# Designing a minibinder against a DUF2971 protein

The target was a DUF2971 domain-containing protein from the Klebsiella/Raoultella group.

Target sequence: MTATTDHECFTQPDTENISLWKYMDFTKFMALITYQKLYACRSDLFDDPYEGTYPRKIMKYIQELKEEEVEDNAKFARAIYDFNKKLRKATYISCWHANDFESAAMWDLYSKNDASVAIETTYSDLKNILPSEAMLGLVNYIDYDKEIFPMGNVFYAFTHKRKSFEHEREVRFLIQNLPIDKKITKWILIVL

Starting binder: MTPEERLLASFIRKANLFEYMLDTGKYSIEEMEQVLRELKAELKQMPIPASGSIESVNRILGI

All structures and effects on binding described here were computed, not measured.

## Helix 1 and the target's charged residues

The first variant, E19D/S56H, ranked far worse than the starting design. In binder helix 1, Asp19 kept the glutamate's salt bridges to the target's Lys86 and Lys89, while position 56 in helix 3 had no stable contact as either serine or histidine. The contacts did not explain the drop.

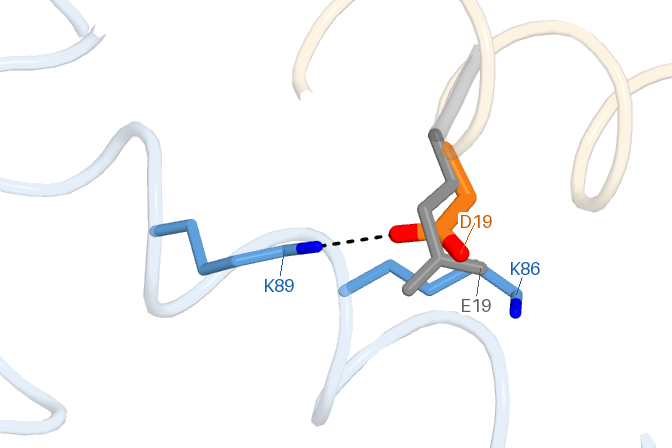
E19D beside target Lys86 and Lys89, with the old side chain in gray, the new one in orange and target residues in blue. The close-ups each come from a single predicted structure, whose polar contacts are dashed; the description keeps to bonds found in a majority of the models.

E19Q/A50L was predicted to be highly damaging, and the binder could not be placed reliably. Glutamine removed the charge that Glu19 had paired with target Lys86 and Lys89, while leucine added bulk to a loop position that had only grazed target Gly152. Either could have been responsible.

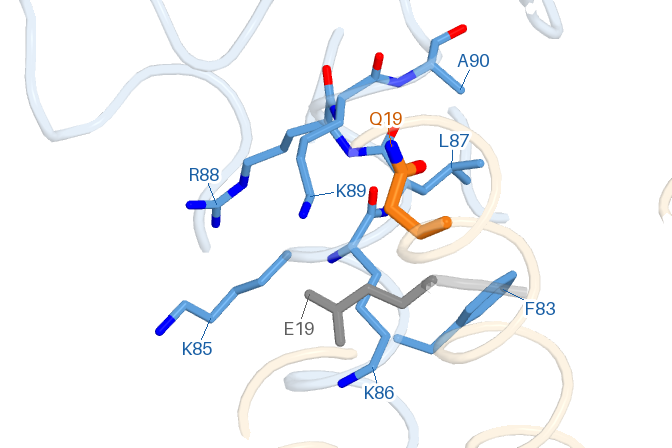
E19Q, overlaid on the earlier pose, near target Lys86 and Lys89.

With E4N/N16D, predicted affinity increased. Binder Glu4 had simply rested on target Phe76; Asn4 kept that contact and added a hydrogen bond to target Asp72. Further along helix 1, Asp16 turned a marginal contact with target Lys86 into a salt bridge. Removing an acid near an acid and adding one near a lysine probably improved the charge match. This became the working design.

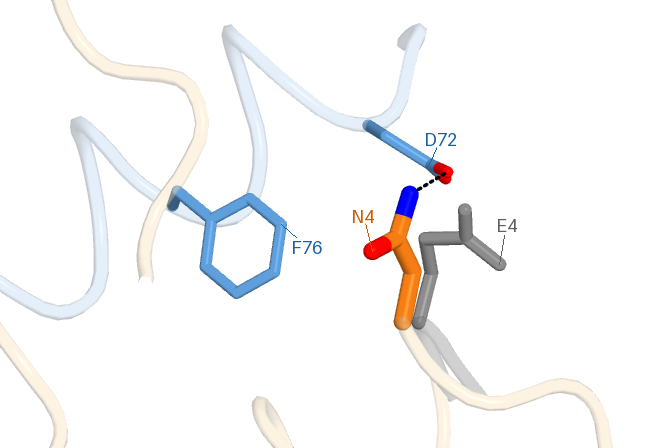
E4N with target Asp72 and Phe76.

E19D/P49G was predicted to be beneficial. The shorter Asp19 still lay against target Lys86 but formed a salt bridge only with Lys89. In the binder's loop, position 49 went from brushing target Pro150 and Met151 to brushing Gly152. Binder Lys44 gained a hydrogen bond to that glycine's backbone, and binder Ile54 settled on Pro150, perhaps because losing the rigid proline freed the loop. Both substitutions were carried forward.

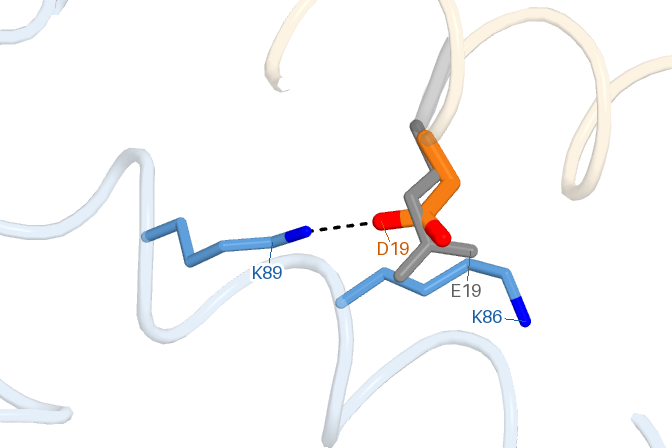
E19D next to target Lys86 and Lys89.

## Helix 2 and the neighboring hydrophobic contacts

Predicted binding was much weaker for L22E/I29V, which had no dependable bound structure. Binder Leu22 had nestled against target Ala90 and Pro179, and Ile29 in helix 2 against target Ile180. A charge in that nonpolar spot seemed the likelier problem, although valine also trimmed a contacting side chain.

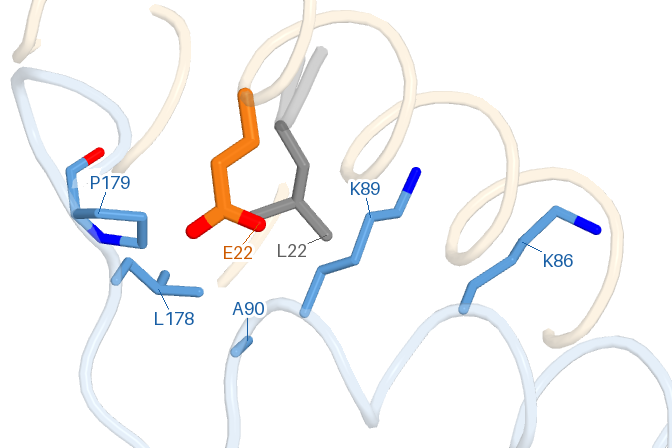
L22E, overlaid on the earlier pose, near target Ala90 and Pro179.

L36F/I48S/I63Y ranked far worse, and the binder shifted. Its loop residue Ile48 had covered target Phe76, Ala77 and Ile80, whereas the small, polar serine made no lasting contact. Binder position 36 moved from target Phe83 to Leu87, and position 63 left target Lys57 and Tyr61 for Ile148, Phe149 and Pro150. The new aromatic contacts apparently could not offset the losses, which included binder Asn4's hydrogen bond.

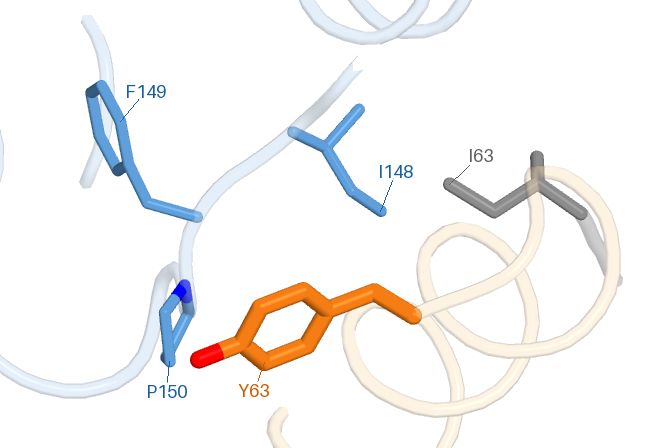
I63Y with target Ile148, Phe149 and Pro150, the old binder overlaid on the new pose.

For L7A/L8A/I54L, predicted affinity decreased sharply, leaving the binding mode uncertain. Both helix 1 leucines had pressed on target Phe76, with Leu8 also reaching target Lys75, and alanines were probably too short to cover the ring. The change to binder Ile54, which had met target Ile148 and Pro150, may also have contributed.

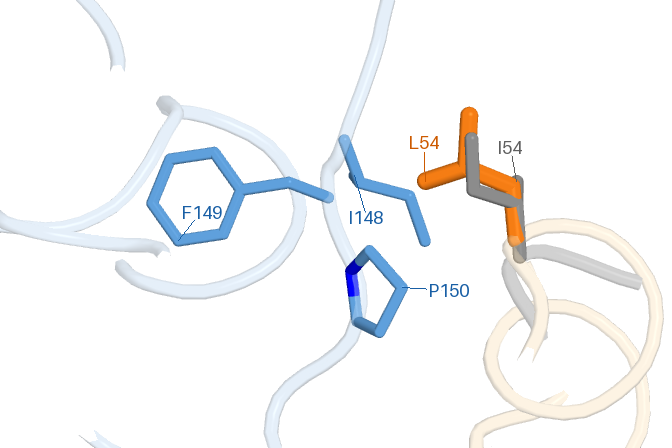
I54L beside target Ile148, Phe149 and Pro150.

I29H/E33I was predicted to be neutral. In helix 2, His29 preserved the contact with target Ile180 and added a hydrogen bond to the backbone of target Leu178, which position 33 only skimmed before and after. Binder Leu22 traded target Pro179 for Ile184. This edge seemed able to accommodate a polar ring, but the working design stayed unchanged.

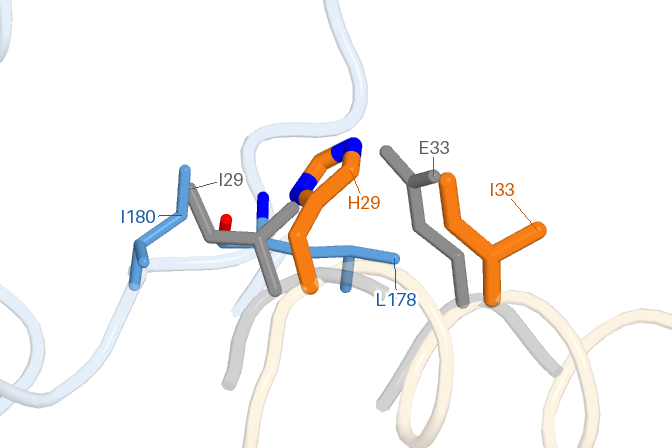
I29H and E33I with target Leu178 and Ile180.

E33K/N58D gave weaker predicted binding. Both positions were peripheral: binder residue 33 still grazed target Leu178, and residue 58 stayed near target Ile148 while losing a faint contact with Lys57. The cost may have been indirect, since the binder lost Lys44's hydrogen bond and Ile54's contact with target Pro150.

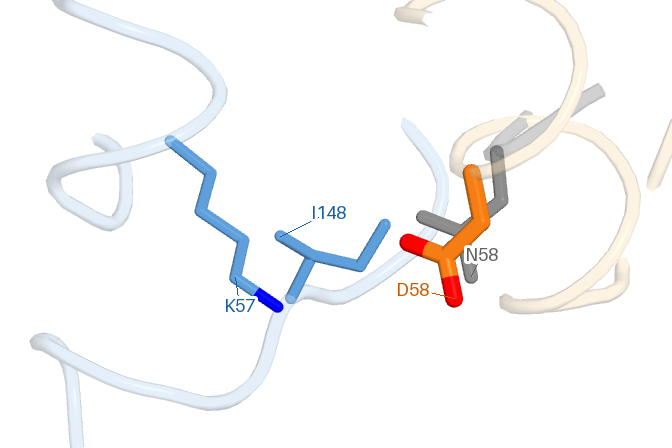
N58D near target Lys57 and Ile148.

## Around the target's aromatic rings

F18M/L36N/L61K was predicted to be strongly deleterious and yielded no trustworthy complex. Binder Phe18 had spanned target Phe83, Leu87 and Leu178, while binder Leu36 and Leu61 had leaned on target Phe83 and Tyr61, respectively. Removing a ring and making two leucines polar plausibly took away too much hydrophobic surface at once.

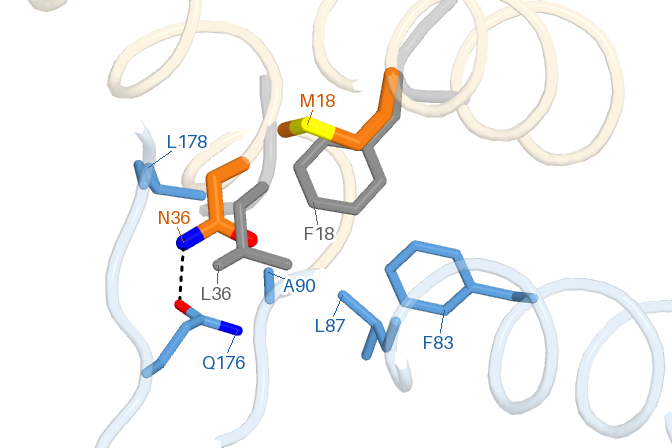
L36N and F18M around target Phe83, Leu87 and Leu178.

L7F/F11Y ranked much worse, with the binder's placement unresolved. In helix 1, Leu7 had touched target Phe76, and Phe11 had fitted against target Ala79 and Phe83. These nonpolar sites may have lacked room for a larger side chain or a partner for tyrosine's hydroxyl.

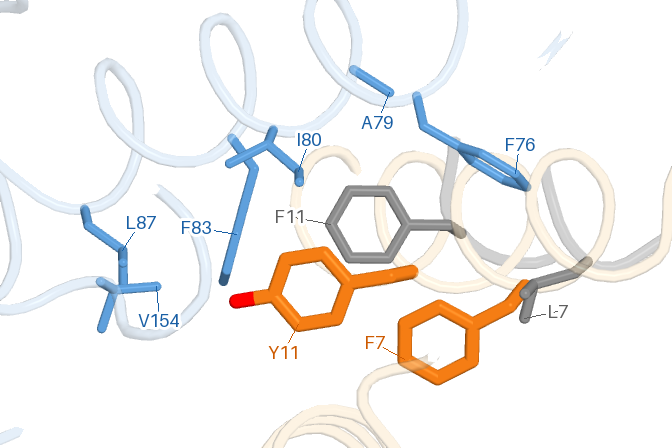
F11Y and L7F, overlaid on the earlier pose, with target Phe76, Ala79 and Phe83.

In helix 3, S53R/L61F greatly decreased predicted affinity. Leu61 had contacted only target Tyr61, whereas phenylalanine also reached target Lys57, Ile58 and Ile148. However, Arg53 found no steady partner where serine had brushed target Pro150, and the binder lost Lys44's hydrogen bond and Ile29's contact with target Ile180. Those losses may have outweighed the broader packing.

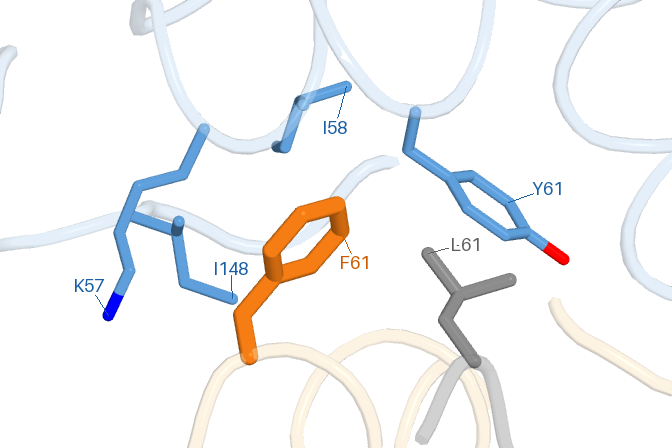
L61F with target Lys57, Ile58, Tyr61 and Ile148, the old binder overlaid on the new pose.

N4Y/L61W was predicted to be very damaging. Binder Tyr4 stayed on target Phe76 but gave up the hydrogen bond to Asp72. Binder Trp61 added target Ile58 to its contact with Tyr61, yet the binder's links to target Gly152 and Pro150 disappeared. Once more, a bigger ring at position 61 came with losses elsewhere.

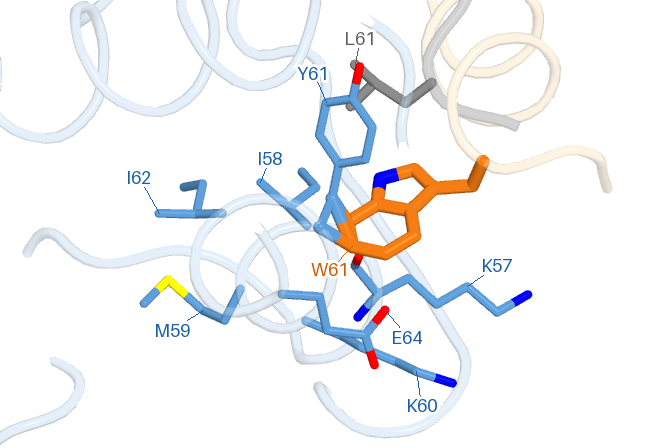
L61W near target Ile58 and Tyr61.

With L43F/M46F, predicted binding became far weaker. Both binder positions kept their partners: target Ile80 and Gly152 for residue 43, and target Phe76 and Ile80 for residue 46. Meanwhile, binder Ala15 and Phe18 came off target Phe83. Two new rings close together may have crowded each other, but the contacts gave no clear cause.

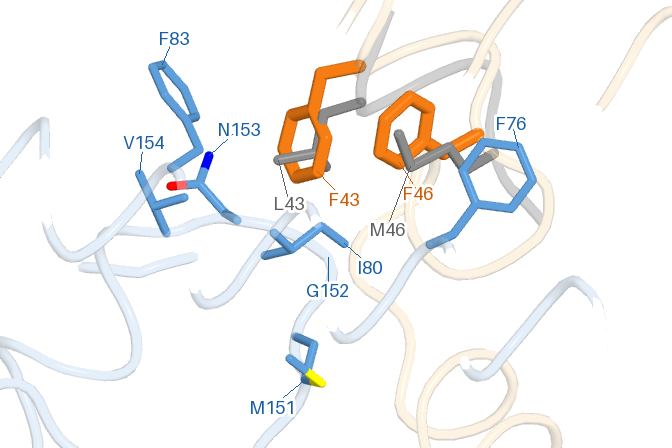
L43F and M46F with target Phe76, Ile80 and Gly152.

## The end of helix 1, the loop and helix 3

L22E/I63Q ranked far worse and produced no convincing docked arrangement. Binder Leu22 had met target Ala90 and Pro179, and the terminal Ile63 had lain on target Lys57 and Tyr61. Seeing this result again with Glu22 strengthened the suspicion that an acid was unsuitable there, though it had not been tested alone.

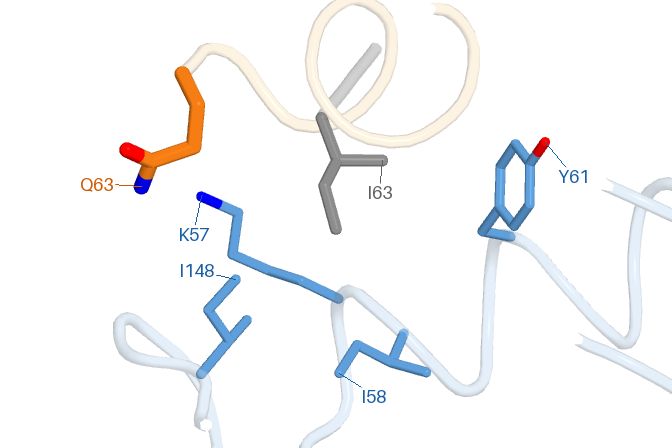
I63Q, overlaid on the earlier pose, near target Lys57 and Tyr61.

F18Y/L22I was predicted to be deleterious. Binder Tyr18 held on to target Phe83 and Leu87 but exchanged packing against Leu178 for a hydrogen bond to Asn177. Binder Ile22, branched closer to the backbone than leucine, retained target Ala90 and lost Pro179. The new polar bond apparently did not repay the lost nonpolar contact.

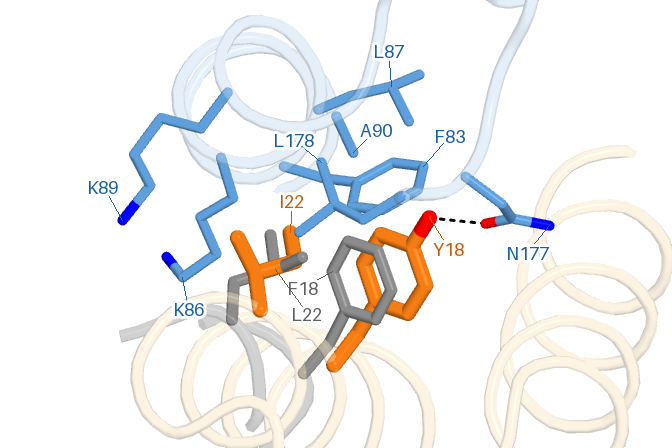
F18Y and L22I among target Phe83, Leu87, Ala90 and Asn177.

Predicted affinity decreased steeply for D16E/I60L. Despite keeping its charge, the longer Glu16 lost the salt bridge to target Lys86, suggesting that reach mattered here. In helix 3, position 60 went from packing against target Asn73 to bonding with it through the binder's backbone.

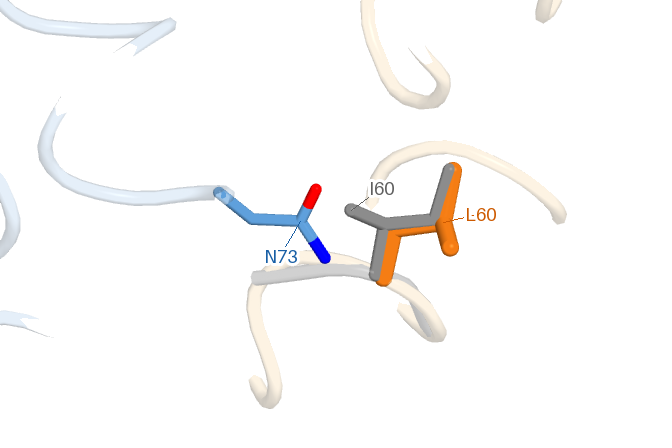
I60L beside target Asn73.

M46F/G49D/S56H was predicted to be advantageous, and the binding pose changed. In the loop, Phe46 kept methionine's contacts with target Phe76 and Ile80, while Asp49 grazed target Ile80 instead of Gly152. Where binder Ser56 had no stable partner, histidine lodged among target Leu87, Asn153, Val154, Phe155 and Gln176, hydrogen-bonding to Gln176 and the Val154 backbone. Its flat ring with polar nitrogens seemed well suited to that mixed pocket. Binder Leu43 and Ser53 moved onto target Phe83 as binder Ala15 and Phe18 left it.

All three substitutions were kept. S56H and M46F had each appeared in a much poorer variant, so the benefit probably depended on the surrounding sequence, perhaps on a loop that let helix 3 move.

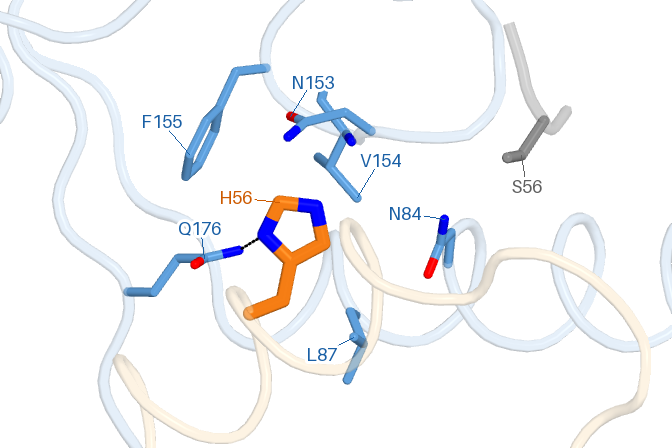
S56H with target Leu87, Asn153, Val154, Phe155 and Gln176, the old binder overlaid on the new pose.

## The whole interface

That variant was the best overall, ranking far better than the start, with a confidently predicted interface. It carried E4N/N16D/E19D/M46F/P49D/S56H.

Final binder: MTPNERLLASFIRKADLFDYMLDTGKYSIEEMEQVLRELKAELKQFPIDASGSIEHVNRILGI

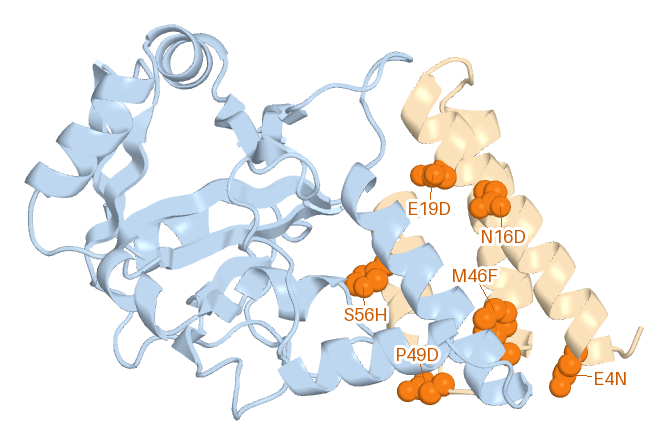
The final complex, with the target in pale blue, the binder in pale orange and side chains that differ from the start as orange spheres.

The predictions favored hydrophobic cover for the target helix bearing Phe76, Ile80, Phe83 and Leu87. The binder supplied it through Leu7, Leu8, Phe11 and Phe18 in helix 1, Leu39 and Leu43 in helix 2, and Phe46 and Ile48 in the loop, with Leu22 extending it to target Pro179.

Around that core, they favored matched polar groups: binder Asn4 facing target Asp72, a short acid at 16 for target Lys86, and acids at 19 and 23 for target Lys89. In the final pose, binder His56 offered both packing and hydrogen bonds beside target Val154 and Gln176.

Because substitutions always came in groups, individual effects remained inferences. Still, the predictions argued against making the hydrophobic anchors small or polar, placing an acid at binder position 22, lengthening Asp16, or enlarging positions 7, 11, 43 and 61. New contacts tended to pay off only when the target's hydrophobic helix stayed covered and the polar groups around it stayed paired.